# Side-chain swaps in a minibinder against an invasion-associated locus B family protein

The target is an invasion-associated locus B family protein from Hyphomicrobiales.

Target sequence: MLFRRFLSGVAAAAFIAGAGFSPAVAQTAGAAAGANDKIESFGTWSTRCEKNEAGAEQCHAFVDVRIGEEKQRIAYVGIGYSSKDTDEDGQRDLFMFAITPLGTFLPNGIGWDVDGKEKFSQQFMYCLPGGCQTEILLTPERLNAIKNGAEMKVLFRLVGKGDVNVPVKLDGVSKAIAAIPVPKS

Starting binder: MKKFKNAFFGLIQKIMMRFYKEAAESGDPKAKEMAIIQAKEMIEFYKQNGFSEKEIKEWEDVLKEIES

None of these binders has been made or assayed, so every structure and binding outcome is a prediction.

## Mutant 1

Q: The starting binder is the first reference. In its helix 1, F9 rests against target Y126 and L128, K14 grazes target E50, and R18 forms salt bridges with target D37 and E50. What does F9N+K14G+R18E do?

A: It ranks worse, with no reliable placement on the target. Lost aromatic packing, a helix-weakening glycine and an acid facing acids could each contribute.

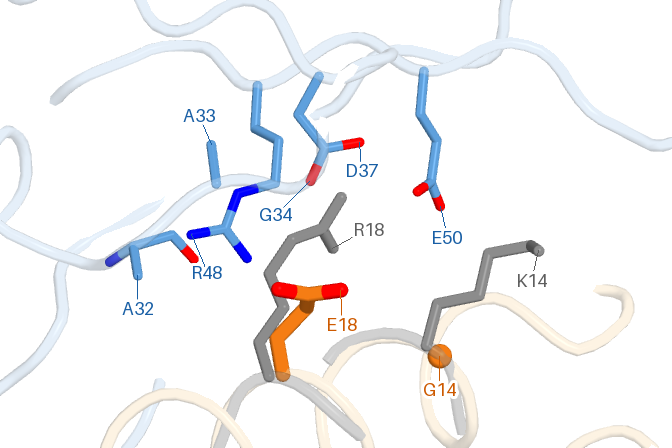
R18E and K14G near target D37, R48 and E50, with old side chains gray, new ones orange and target residues blue. Each close-up shows one of several predicted models, with close polar atoms joined by dashes; the text goes by what most predictions agree on, which may be fewer bonds.

## Mutant 2

Q: In the binder's opening loop, K5 brushes target K84, while A7 contacts target S82 and E135. Helix 1's M16 meets target G130, G131 and Q133. How does K5D+A7P+M16L fare?

A: Computed binding goes up, and this becomes the reference. D5 has no lasting partner, P7 keeps target S82 and gains a backbone hydrogen bond to S83, and L16 meets target I99 and G130. Proline may stiffen the loop, and leucine may suit its nonpolar neighbor.

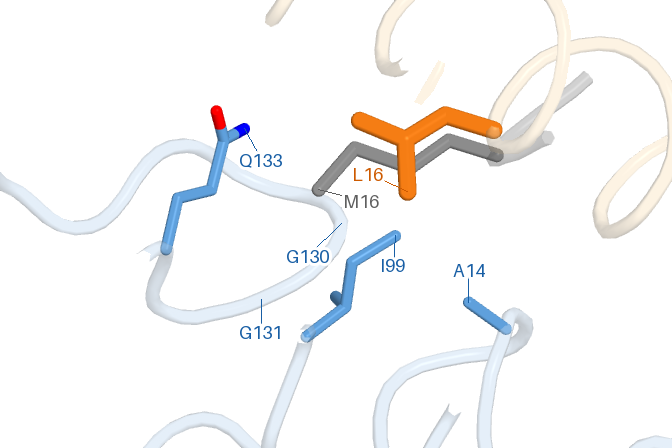
M16L beside target I99, G130, G131 and Q133.

## Mutant 3

Q: Binder N6 lies against target M125 and hydrogen-bonds to Y126 and E135, while binder K14 skims target E50 and K51. What follows from N6T+K14S?

A: The pair comes out behind in the prediction. S14 hydrogen-bonds to target E50, and T6 keeps target M125 and Y126 but loses E135, possibly loosening the loop.

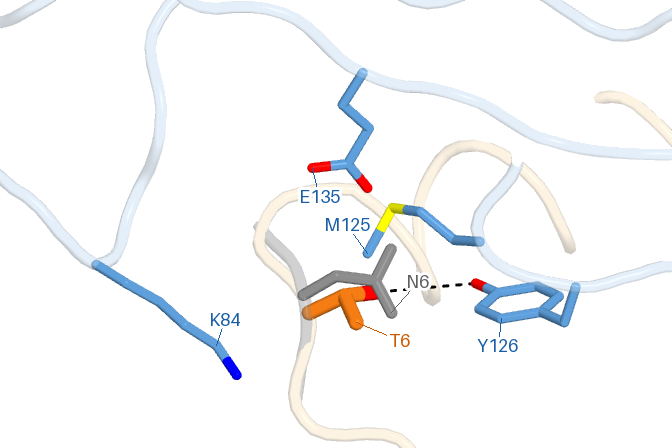
N6T with target M125, Y126 and E135.

## Mutant 4

Q: Binder N6 bonds to target Y126 and E135, and binder R18 pairs with target D37 and E50 beside the positive R48. What about N6T+R18Y?

A: It is computed to be unfavorable. T6 retains only target M125, and Y18 only target R48. Relieving the charge repulsion apparently fails to repay the lost hydrogen bonds and salt bridges here.

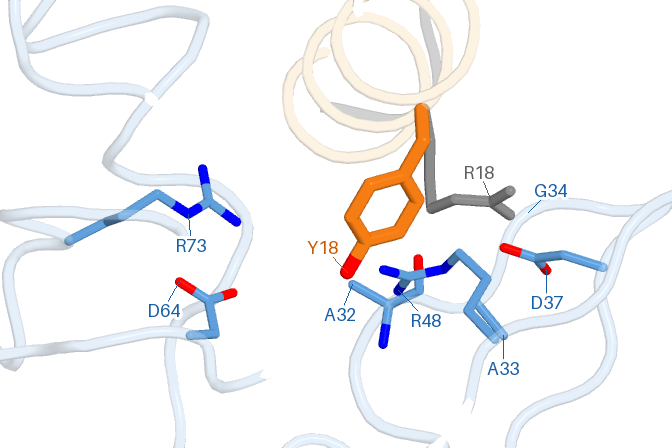
R18Y near target D37 and R48.

## Mutant 5

Q: Binder loop residue F8 touches target G80, Y81, S82, F95, F97 and E135. With N6 also at target E135 and K14 near target E50, how does N6T+F8L+K14S compare?

A: It ranks about level, so the reference stays. The binder shifts: L8 keeps target F95, F97 and E135, T6 hydrogen-bonds to that glutamate, and S14 only grazes target E50. Since F8L alone separates this from mutant 3, leucine seems to offset the other swaps, perhaps by letting the loop resettle.

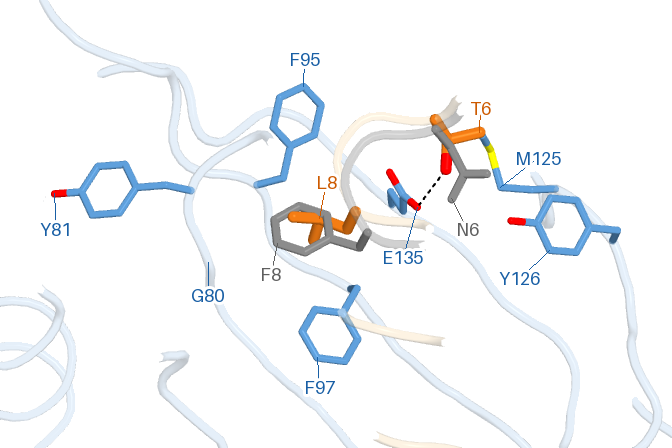
F8L and N6T among target F95, F97, M125 and E135.

## Mutant 6

Q: Binder L16 contacts target I99 and G130, and helix 2's Q38 hydrogen-bonds to the target backbone at A13 and P129. What is the effect of L16G+Q38F?

A: Computed binding goes down sharply, and no dependable complex emerges. Glycine removes packing and phenylalanine cannot make glutamine's hydrogen bonds, so either may be responsible.

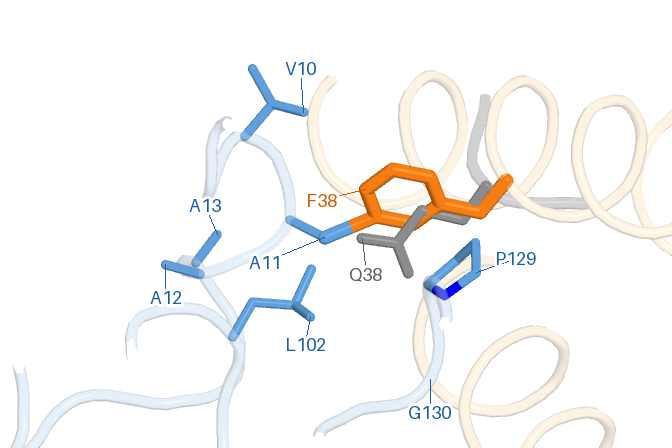
Q38F near target A12, A13 and P129.

## Mutant 7

Q: Helix 1's I15 nestles among target H60, Y76, F97 and I99. In helix 2, A31 brushes target A13 and I16, and M42 meets target P129. Where does I15W+A31M+M42Y land?

A: It ranks far worse, and its position on the target is uncertain. All three side chains grow, so crowding is plausible, particularly at position 15.

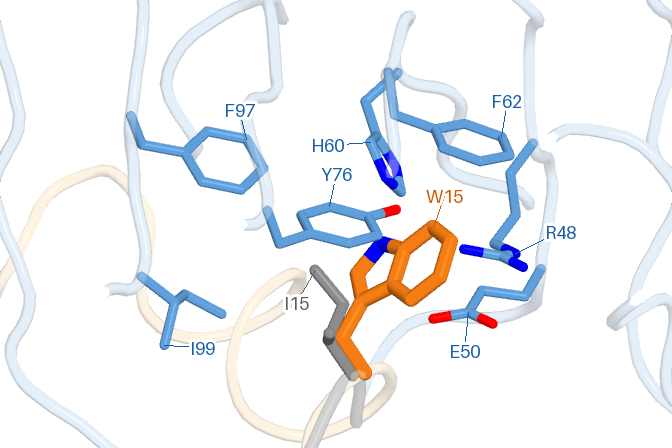
I15W laid onto the earlier design's pose, among target H60, Y76, F97 and I99.

## Mutant 8

Q: In helix 1, Q13 skims target L128 and Q133, and F19 lies against target A14, R73 and Y76. Binder M42 touches target P129. What does Q13T+F19Y+M42T bring?

A: It comes out far behind in the prediction, with no trustworthy contacts to explain why. The β-branched threonines may weaken their helices, or tyrosine's hydroxyl may fit poorly.

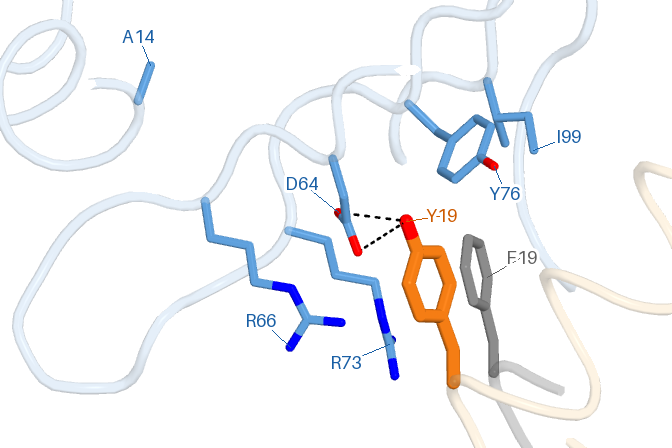
F19Y beside target A14, R73 and Y76.

## Mutant 9

Q: Helix 1's I12 sits against target F97, I99 and Q133, and helix 2's F45 against target L128. How does I12K+F45L do?

A: It is computed to be strongly unfavorable and has no convincing docked position. Placing a charge on a largely nonpolar patch is a likely cost, though shrinking F45 could also matter.

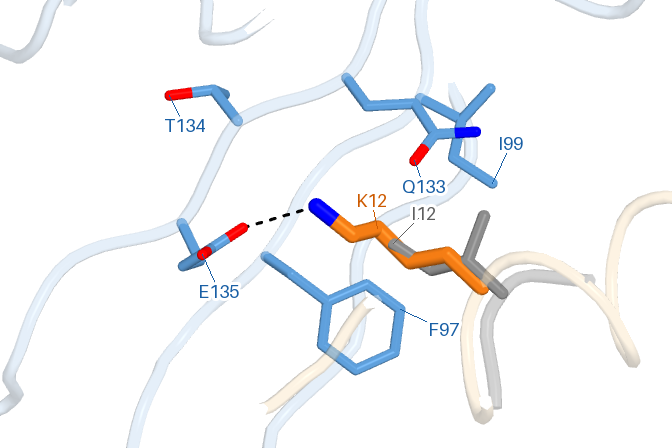
I12K with target F97, I99 and Q133.

## Mutant 10

Q: Along helix 1, L11 contacts target H60 and F97, F19 contacts target A14, R73 and Y76, and A23 grazes target A13 and A17. What happens with L11M+F19D+A23G?

A: Computed binding goes down steeply. M11 adds target Q58, G23 has no steady partner, and D19 pairs with target R73 but sits near the acidic D64. The binder shifts, and its I15 and L16 both leave target I99. The salt bridge seems a poor trade for nonpolar packing.

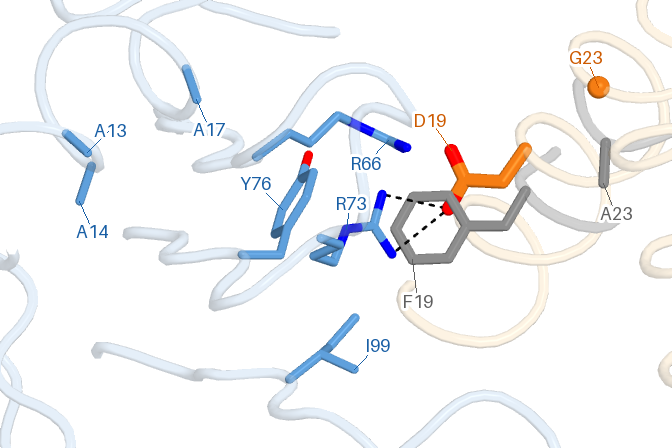
F19D and A23G near target A13, R73 and Y76.

## Mutant 11

Q: Binder F8 spans target G80 to S82, F95, F97 and E135. Binder R18 bridges target D37 and E50 near R48, and helix 3's E58 has no regular partner. How does F8L+R18Y+E58K rank?

A: It ranks better and becomes the reference. In a shifted pose, L8 holds target F95, F97 and E135, Y18 leans on target R48, and K58 brushes target E53. Binder P7 gains target F95 and a backbone-to-backbone bond with S83, as in mutant 5. That suggests leucine helps seat the loop, although no swap is isolated here.

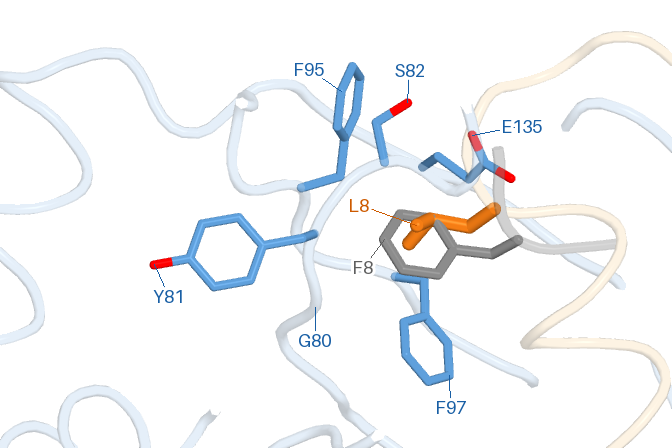
F8L among target S82, F95, F97 and E135.

## Mutant 12

Q: Binder L8 touches target F95, F97 and E135, K14 bonds to target E50 and Q58, and I15 meets target H60, Y76 and I99. What comes of L8I+K14R+I15L?

A: The mutant falls far behind in the prediction. I8 keeps the same partners and R14 still pairs with target E50, but L15 trades target H60 and I99 for R48 and F97. The binder moves, and its L16 and F19 also lose target I99. Side-chain shape appears to matter even when chemistry is conserved.

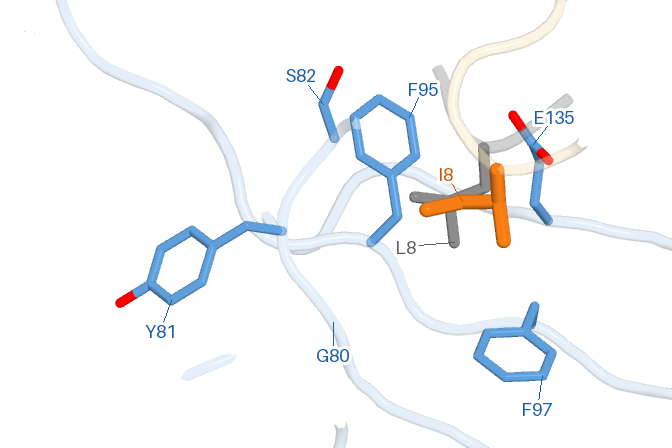
L8I beside target F95, F97 and E135.

## Mutant 13

Q: In helix 1, Y20 rests on target P129 and hydrogen-bonds to its backbone, while E22 forms salt bridges with target R66 and R73 near D64. What does Y20S+E22W do?

A: It ranks far worse, leaving the bound arrangement unresolved. Replacing an acid between two arginines with a bulky neutral ring is a plausible cause, but serine's share is unknown.

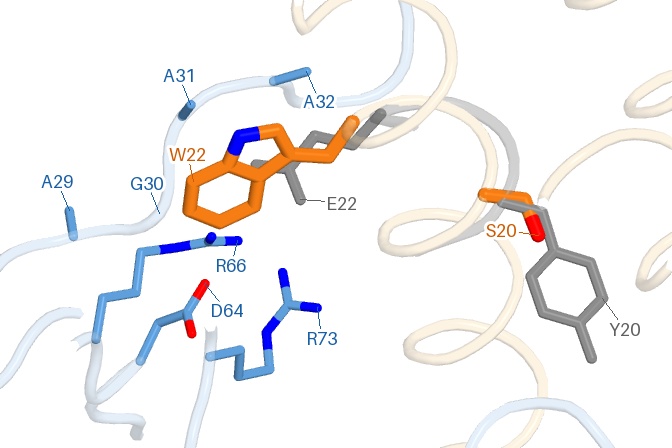
E22W and Y20S with target D64, R66 and R73.

## Mutant 14

Q: Binder N6 touches target M125 and bonds to Y126 and E135, while binder K14 engages target E50 and Q58. How does N6T+K14S fare on the present reference?

A: It is computed to be favorable and is carried forward. T6 keeps target M125 and the E135 hydrogen bond, S14 hydrogen-bonds to target E50, and D5 gains a salt bridge to target K84. The same swaps rank worse in mutant 3, so their value depends on the background, now including L8, Y18 and K58. Threonine bonds to target E135 only in mutants with L8, which may partly explain this.

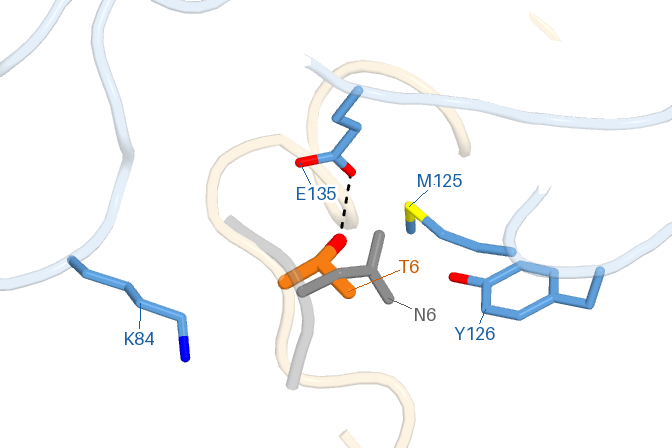
N6T near target K84, M125 and E135.

## Mutant 15

Q: Binder M1 makes no lasting target contact, and Y20 still lies against and hydrogen-bonds to target P129. What is the result of M1S+Y20A?

A: It comes out ahead in the prediction and becomes the reference. Neither new residue steadily touches the target, but binder L16 reaches target L128 and binder Q38 bonds to the backbone of target P129. Removing the ring may let these neighbors settle, which also casts suspicion on E22W in mutant 13.

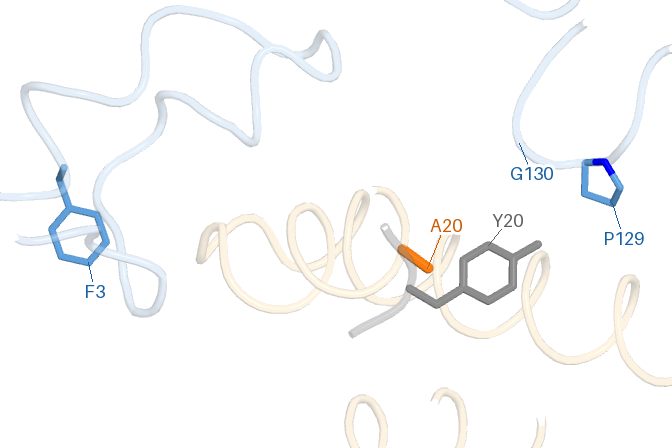
Y20A beside target P129 and G130.

## What the predictions favor

Mutant 15 is the best design and ranks far better than the start. It carries M1S+K5D+N6T+A7P+F8L+K14S+M16L+R18Y+Y20A+E58K.

Final binder: SKKFDTPLFGLIQSILMYFAKEAAESGDPKAKEMAIIQAKEMIEFYKQNGFSEKEIKKWEDVLKEIES

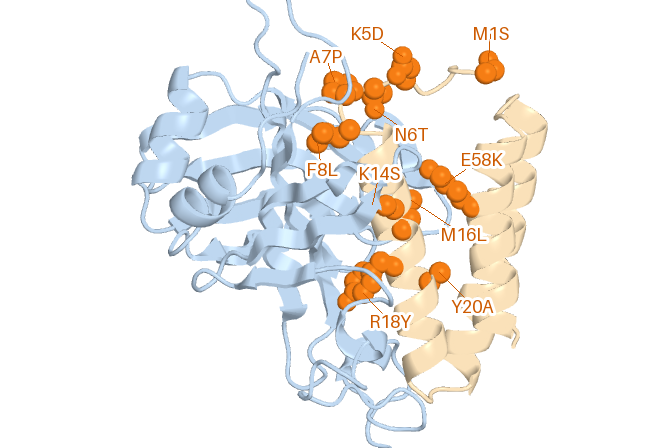
The whole final complex, with the target pale blue, the binder pale orange and side chains that differ from the start as orange spheres.

The predictions favor a closely fitted nonpolar core: binder L8, L11, I12, I15, L16 and F19 cover the target's strand residues H60, Y76, F95, F97 and I99. Alongside, binder F4, F9, M42 and F45 cover target Y126, L128 and P129, with binder Q38 supplying a hydrogen bond to the target backbone.

Around the rim, the preferred design has acids at binder positions 5 and 22, facing target K84 and the R66/R73 pair, and lysine at 58 facing target E53. It places proline at 7, tyrosine at 18 and alanine at 20. Small hydroxyl side chains at 6 and 14 bond to target E135 and E50, but come out ahead only in the background containing binder L8, Y18 and K58.

Because the swaps come in groups, the cautions are inferences. The predictions argue against charge at binder positions 12 or 19, extra bulk or altered branching at 15, glycine within helix 1, and aromatic rings in place of the polar E22 or Q38.